Editing a minibinder against the biofilm growth-associated repressor

The binder covers a patch of the biofilm growth-associated repressor from Pseudomonadota where helices lie beside two strands joined by a loop. The patch mixes nonpolar and polar side chains with positively charged arginine and lysine.

Target sequence: MSSAPEVEIPSVDAMRRNSAQAGALLKTLGNPDRLLILCQINRGEICVGDLEASTGIGQPTLSQQLTVLRAQGLVKTRRGGKRMYYSLASPAASAVLLTLYQIYCHGGNDPPPGE

Starting design, a helical minibinder of 84 residues: SAAALEAAAPEEMTPEEEQAFAEYEETLAEILKEDREERLRDLKYFRNFVRMELEVEPYSRKLRKKLREMVAEIEREIAETEAQ

Folding the sequences together gives this model.
Amino acid sequence: MSSAPEVEIPSVDAMRRNSAQAGALLKTLGNPDRLLILCQINRGEICVGDLEASTGIGQPTLSQQLTVLRAQGLVKTRRGGKRMYYSLASPAASAVLLTLYQIYCHGGNDPPPGE
Amino acid sequence: SAAALEAAAPEEMTPEEEQAFAEYEETLAEILKEDREERLRDLKYFRNFVRMELEVEPYSRKLRKKLREMVAEIEREIAETEAQ
Repeated sequence: MSSAPEVEIPSVDAMRRNSAQAGALLKTLGNPDRLLILCQINRGEICVGDLEASTGIGQPTLSQQLTVLRAQGLVKTRRGGKRMYYSLASPAASAVLLTLYQIYCHGGNDPPPGE
Repeated sequence: SAAALEAAAPEEMTPEEEQAFAEYEETLAEILKEDREERLRDLKYFRNFVRMELEVEPYSRKLRKKLREMVAEIEREIAETEAQ
């Protein structure tokens, strides 16, 4: 007889919280500008000037989208002298971005997002 | 929202906030040493960064006031730099 561990079934309340959390993440990611920004940040820490150059998203749109991402906990900031650097702060976002990259960007020469 | 964060915020700055503000002042001082084109670009980036901080961070009311004053200073520096 198999001794496989018992599969834990979340309570209805836990399932509701999990779906709400996942839904909020997906809603935040469901903007093409924010996806492009996050893909660049996922490749490594980057300052806002390099982010503007690499995405082609200018001001004020870039600042507005970064504010949304920061408020949702998807990015964090670090001061490095005169520059402000952005990096990913959400393992869940990183995992979803990797999946999207593999689905939509397979066969390209670009490195995968993150490590 | 910024208004909601301010309504719930304590009045006084913590030591951590005092250090953070000193770092904001240092950042601005470093930007002001740059040549005109870089200075103008970085002033605009830094202004937008401070505005974002005001929007999302649960800063004390005193720090919020100081950062709003810094945004105004940055705006003056932008205008002066553009006039050159």

The target's helices present Val48, Gly49, Glu52, Ser63, Thr67, Arg70 and Ala71, its strands Thr77, Arg79, Met84 and Tyr86, and its loops Gln59, Gly81 and Lys82. The binder faces them with helices 2 and 3. Each trial edits the best design so far, called the parent. All structures and outcomes here come from computation, not measurement.

Trial 1. Binder Ala20, in helix 2, has no lasting contact with the target. What does Ala20Asp do?

Prediction: The design ranks better. Asp20 forms a salt bridge with target Arg79. That arginine also pairs with binder Glu23 and meets binder Tyr24 and Phe49, while losing its hydrogen bond to binder Thr27. The added negative charge probably helps hold it in place. The edit is carried forward.

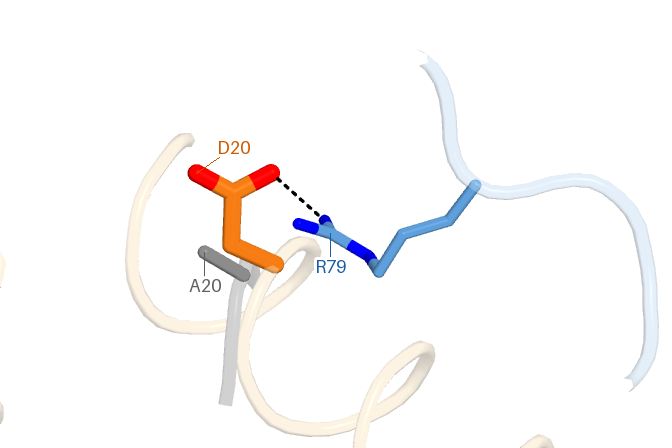
Ala20Asp beside target Arg79, with the old side chain gray, the new one orange and the target blue. Each close-up shows one of several predicted models, with close polar atoms joined by dashes; the discussion ignores those that don't recur across predictions.

Trial 2. Binder Asp20 pairs with target Arg79, Thr27 hydrogen-bonds to the backbone of target Gly81, and Glu30 grazes target Lys82. In helix 3, Phe49 rests on target Thr77, Arg79 and Met84. How do Asp20Thr, Thr27Val, Glu30Lys and Phe49Glu fare together?

Prediction: The variant ranks far worse and cannot be placed reliably on the target. Swapping a packed ring for a charge is a plausible cost, as is removing the acid at position 20, but the effects cannot be separated.

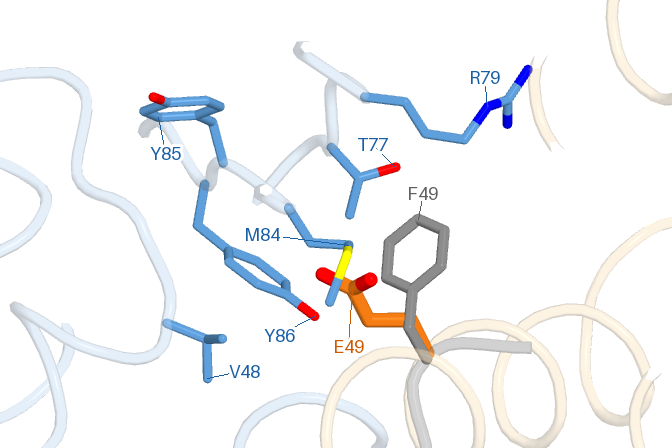
Phe49Glu laid onto the parent's pose, near target Thr77, Arg79, Met84 and Tyr86.

Trial 3. Binder Glu53, in helix 3, forms a salt bridge with target Arg70. What follows from Glu53Lys?

Prediction: The predicted effect is strongly negative, and no dependable complex emerges. The likely cause is repulsion between the new lysine and the target's arginine.

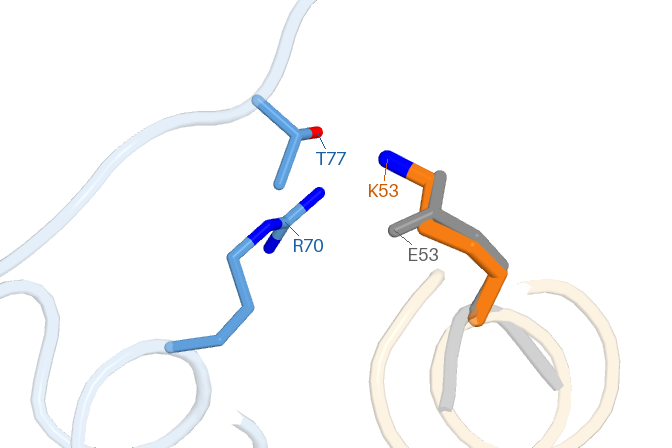
Glu53Lys laid onto the parent's pose, near target Arg70 and Thr77.

Trial 4. Binder Met52, in helix 3, lies against target Thr67, Arg70 and Tyr86. How does Met52Thr compare?

Prediction: The modelled interface deteriorates sharply. Thr52 still touches target Thr67 and Arg70, and adds a hydrogen bond to Thr67, but no longer reaches Tyr86. The new bond apparently cannot replace the packing of a long, nonpolar side chain.

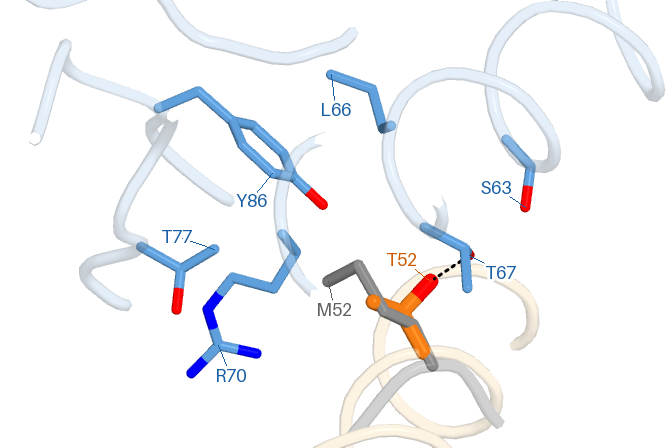
Met52Thr with target Thr67, Arg70 and Tyr86.

Trial 5. Along binder helix 3, Asp42 pairs with target Arg83 and Glu53 with target Arg70. Phe49 covers the target's strands, and Val56 touches target Arg70 and Ala71. What comes of Asp42Glu, Phe49Leu, Glu53Phe and Val56Leu?

Prediction: The set is predicted to be very harmful, leaving the binder's placement uncertain. Leucine may cover the strands less well than a flat ring, and position 53 loses its polar group, though no single edit can be blamed.

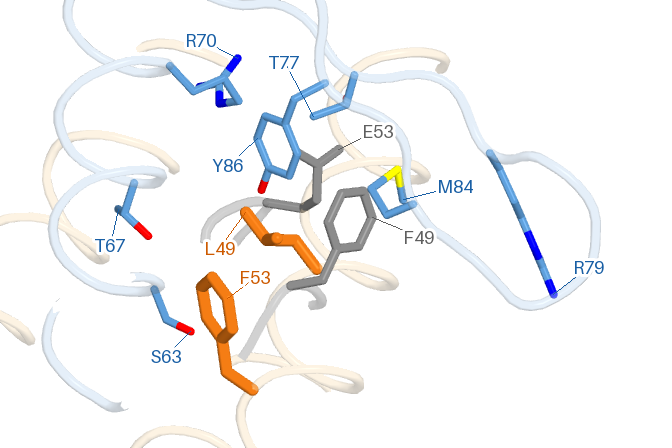
Phe49Leu and Glu53Phe with target Arg70, Thr77, Arg79 and Met84.

Trial 6. Binder Asp20 and Glu23 pair with target Arg79, Glu30 brushes target Lys82, and Phe49 meets target Thr77, Arg79 and Met84. Where do Asp20Glu, Glu23Lys, Glu30Arg and Phe49Leu leave the design?

Prediction: It ranks far worse, with no trustworthy model of the complex. New positive charges facing the target's arginine and lysine may be repelled, and losing the ring may add to the cost.

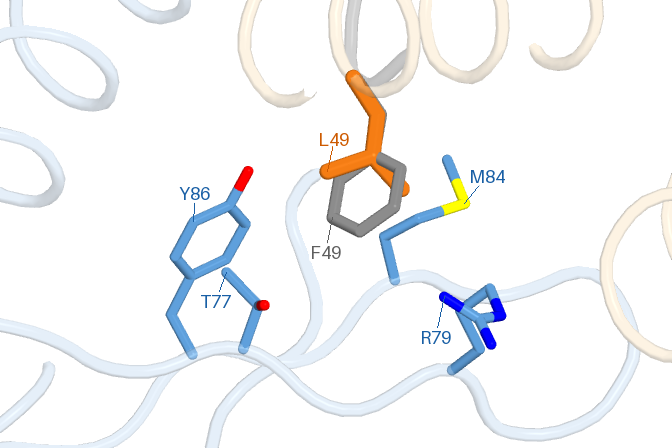
Phe49Leu laid onto the parent's pose, near target Thr77, Arg79, Met84 and Tyr86.

Trial 7. Binder Glu30 lightly touches target Lys82, while binder Met52, Glu53 and Val56 all contact target Arg70. What is the effect of Glu30Gln, Met52Gln, Glu53Tyr and Val56Leu?

Prediction: The predicted effect is large and negative. The binder finds no convincing position, so its new contacts are unknown. A polar residue at 52 and bulkier ones at 53 and 56 could disturb the fit around the arginine.

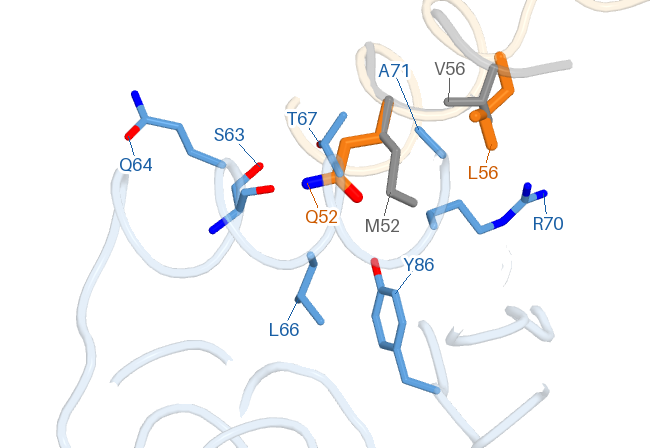
Met52Gln and Val56Leu laid onto the parent's pose, near target Thr67, Arg70, Ala71 and Tyr86.

Trial 8. Binder Tyr45, in helix 3, sits over target Val48 and Gly49 and hydrogen-bonds to target Glu52. What happens with Tyr45Gln?

Prediction: The modelled interface deteriorates greatly. Gln45 keeps only the contact with target Val48, and binder Asn48 loses its hydrogen bond to target Gln59. Glutamine can form hydrogen bonds, but it seems to lack the reach and broad face that suit this spot.

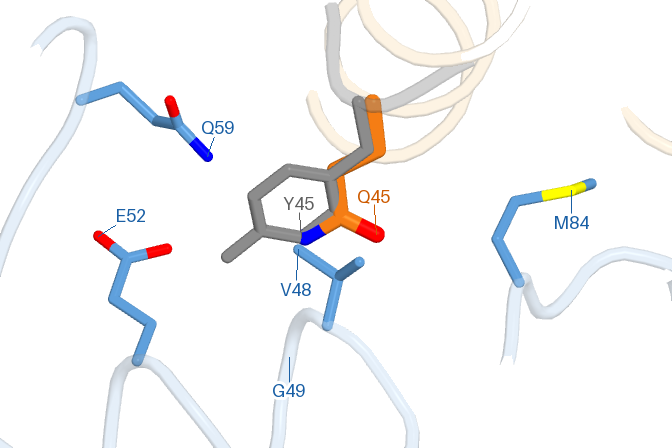
Tyr45Gln with target Val48, Gly49, Glu52 and Gln59.

Trial 9. Binder Ile31, in helix 2, leans on target Lys82, and Met52 on target Thr67, Arg70 and Tyr86. Binder Glu53 and the loop residue Glu57 pair with target Arg70. How do Ile31Ala, Met52Asp, Glu53Ala and Glu57Gln perform?

Prediction: Together they rank far worse, and the model yields no reliable arrangement. The set strips away nonpolar surface and the existing partners of the arginine, which a short acid at 52 probably cannot make up for.

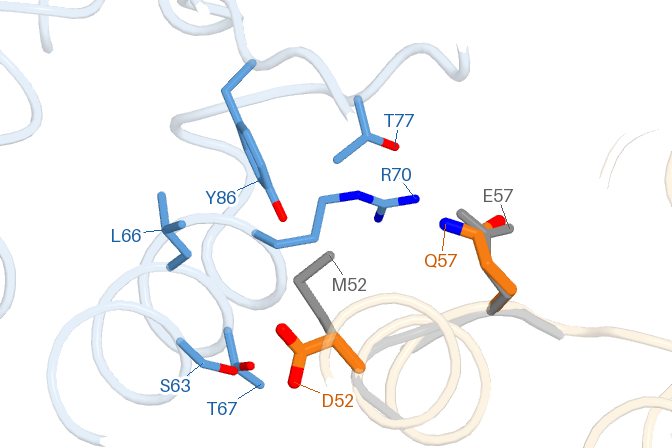
Met52Asp and Glu57Gln laid onto the parent's pose, near target Thr67, Arg70 and Tyr86.

Trial 10. Binder Glu23 pairs with target Arg79. In helix 3, Phe46 and Phe49 both press on target Met84. What results from Glu23Asp, Phe46Met and Phe49Ile?

Prediction: The combination is predicted to be very harmful, with no clear placement of the binder. Charge and nonpolar character are preserved, which suggests that length or ring shape matters at one or more of these positions.

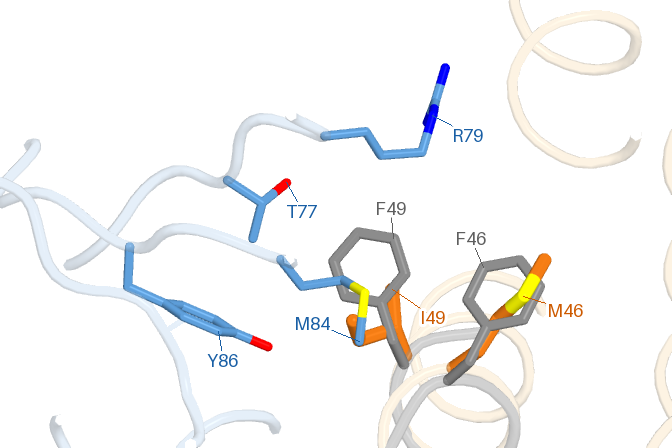
Phe49Ile and Phe46Met laid onto the parent's pose, near target Thr77, Arg79, Met84 and Tyr86.

Trial 11. The parent's Tyr45 contacts target Val48, Gly49 and Glu52. What does Tyr45Ser do?

Prediction: This variant ranks far worse. Ser45 only grazes target Val48. The binder also loses the hydrogen bonds from Asn48 to target Gln59 and from Thr27 to target Gly81, and the contact of Tyr24 with target Arg79, though Glu30 settles against target Lys82. A hydroxyl without the ring appears too short to stand in for tyrosine.

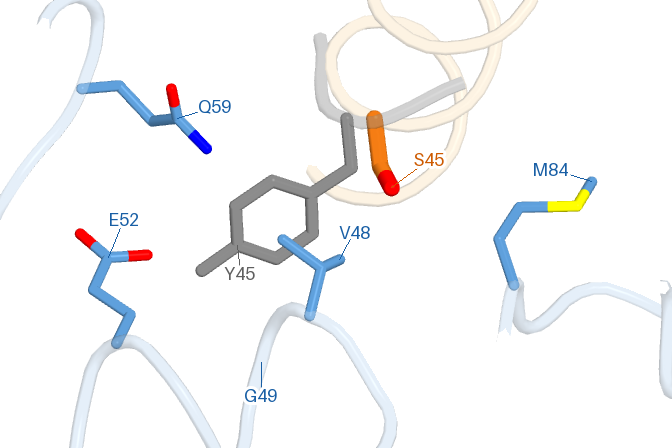
Tyr45Ser with target Val48, Gly49, Glu52 and Gln59.

Trial 12. Binder Glu25 in helix 2 and Met70 in helix 4 make no lasting target contact, and Glu30 just reaches target Lys82. What follows from Glu25Arg, Glu30Met and Met70Ile?

Prediction: The modelled interface improves. Met30 lies against target Gly81 and Lys82, while binder Ile31 loses touch with that lysine. Binder Arg25 and Ile70 stay clear of the target. Closer packing on the loop could explain the gain, but so could changes within the binder. All three edits enter the parent.

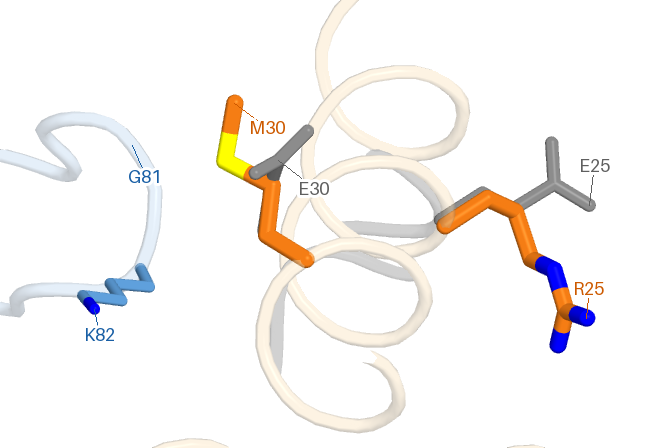
Glu30Met and Glu25Arg with target Gly81 and Lys82.

Trial 13. Binder Asp42, in helix 3, forms a salt bridge with target Arg83. How does Asp42Lys fare?

Prediction: The edit is predicted to be very harmful, and the complex can no longer be modelled with confidence. A lysine here probably repels target Arg83, which already has binder Arg41 close by in the starting design.

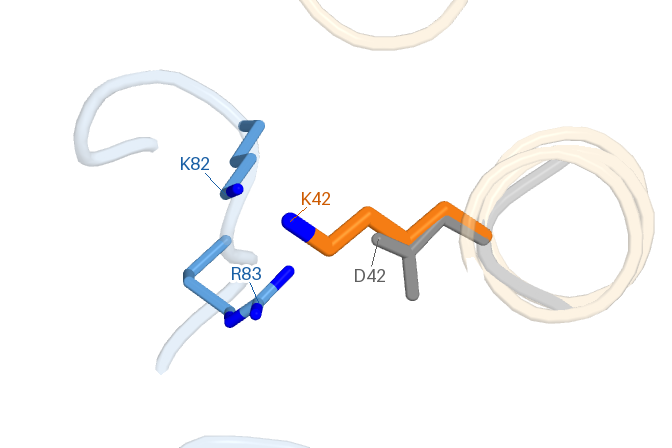
Asp42Lys laid onto the parent's pose, near target Lys82 and Arg83.

Trial 14. Binder Tyr24 rests on target Arg79, and Met30 on target Gly81 and Lys82. Glu34, in a binder loop, packs and pairs with target Lys82, and Asp42 pairs with target Arg83. What comes of Tyr24Met, Met30Glu, Glu34Asp and Asp42Asn?

Prediction: The predicted effect is positive, and this design becomes the parent. Met24 keeps the contact with target Arg79. Binder Glu30, Ile31 and Asp34 lie against target Lys82, with Asp34 retaining the salt bridge. Asn42 has no steady partner and binder Glu53 loses its bridge to target Arg70, so neither former bridge seems essential. Binder Arg41 is no longer close to target Arg83, which may ease repulsion, but the contacts do not single out a cause.

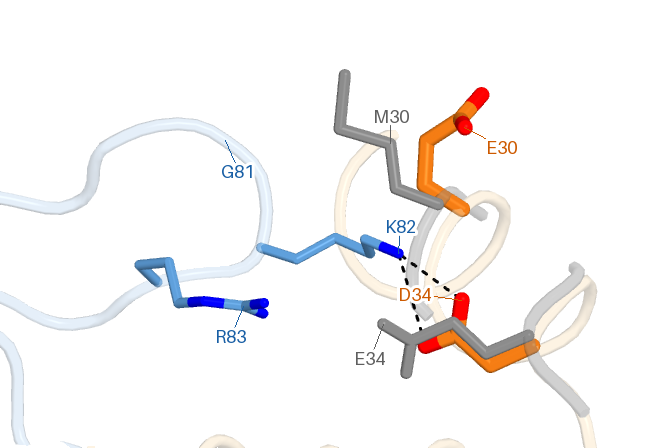
Glu34Asp and Met30Glu with target Gly81, Lys82 and Arg83.

Trial 15. Binder Tyr45 now covers target Val48, Gly49 and Gln59 and hydrogen-bonds to target Glu52. What is the effect of Tyr45Trp?

Prediction: The modelled interface deteriorates markedly. Trp45 packs against the same residues but loses the hydrogen bond. Together with the glutamine and serine variants, this suggests that the site favors both a ring and a hydroxyl at its tip, though tryptophan's bulk may also matter.

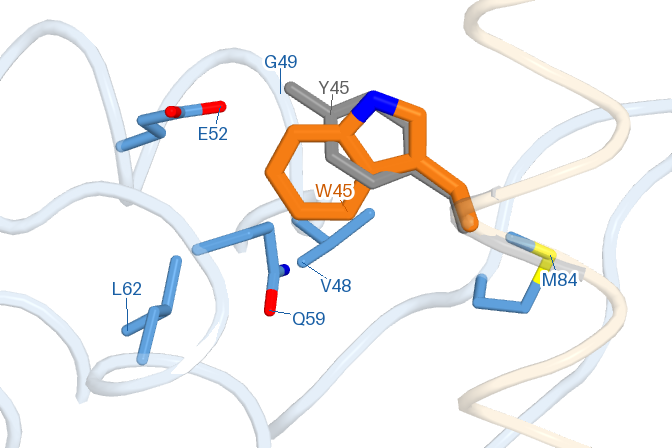
Tyr45Trp with target Val48, Gly49, Glu52 and Gln59.

Trial 16. Binder Thr27 skims target Arg79, Gly81, Lys82 and Met84. Binder Asp34 pairs with target Lys82, Asn42 has no steady partner, and Met52 sits among target Thr67, Arg70, Thr77 and Tyr86. How do Thr27Asn, Asp34Gln, Asn42Glu and Met52Glu compare?

Prediction: The variant ranks far worse and has no dependable position on the target. A charge in methionine's packed site and the removal of the acid at 34 are both plausible causes, but neither is tested alone.

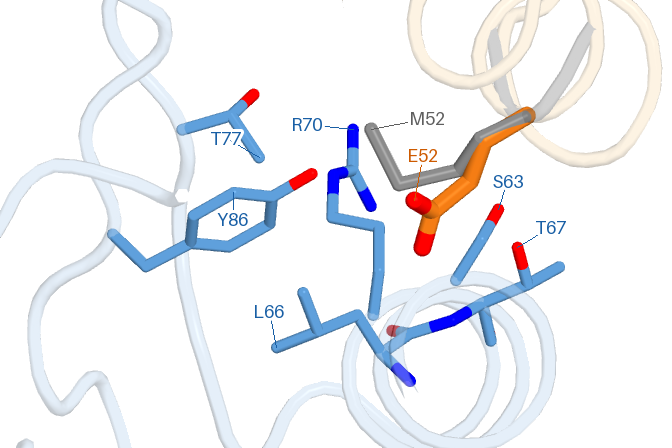
Met52Glu laid onto the parent's pose, near target Thr67, Arg70, Thr77 and Tyr86.

The best design is that of trial 14, which ranks far better than the start and has a confidently predicted interface. It carries Ala20Asp, Tyr24Met, Glu25Arg, Glu34Asp, Asp42Asn and Met70Ile, with position 30 back to glutamate.

Final sequence: SAAALEAAAPEEMTPEEEQDFAEMRETLAEILKDDREERLRNLKYFRNFVRMELEVEPYSRKLRKKLREIVAEIEREIAETEAQ

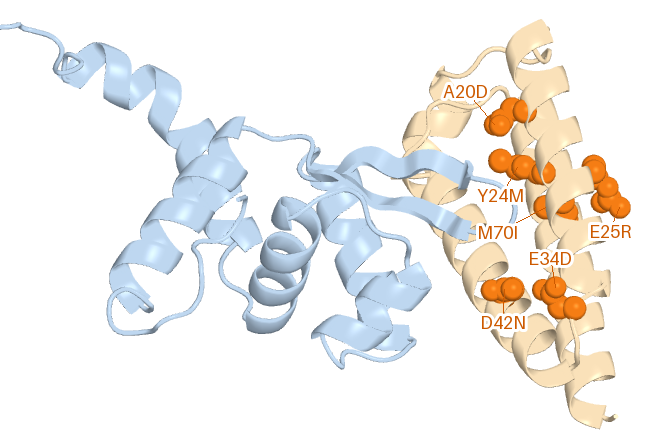
The final complex, with the target pale blue, the binder pale orange and the side chains that differ from the start as orange spheres.

The predictions favor a binder whose helix 3 supplies closely fitted packing. Tyrosine suits position 45, covering target Val48 and Gly49 and bonding to target Glu52. A long, nonpolar methionine suits 52, reaching target Tyr86. Phenylalanines at 46 and 49 cover target Met84, though their support comes only from combined edits. Binder Asn48 and Glu53 add hydrogen bonds to target Gln59 and Thr77, respectively, and binder Val56 rests on target Arg70 and Ala71.

Around this core, the predictions favor acids facing the target's positive charges: binder positions 20 and 23 for Arg79, 34 and 38 for Lys82, and 57 for Arg70. Only the acid at 20 is shown to help by an edit of its own. They disfavor lysine at binder positions 42 and 53, short or polar residues at 52, and each tested replacement of Tyr45, even another aromatic.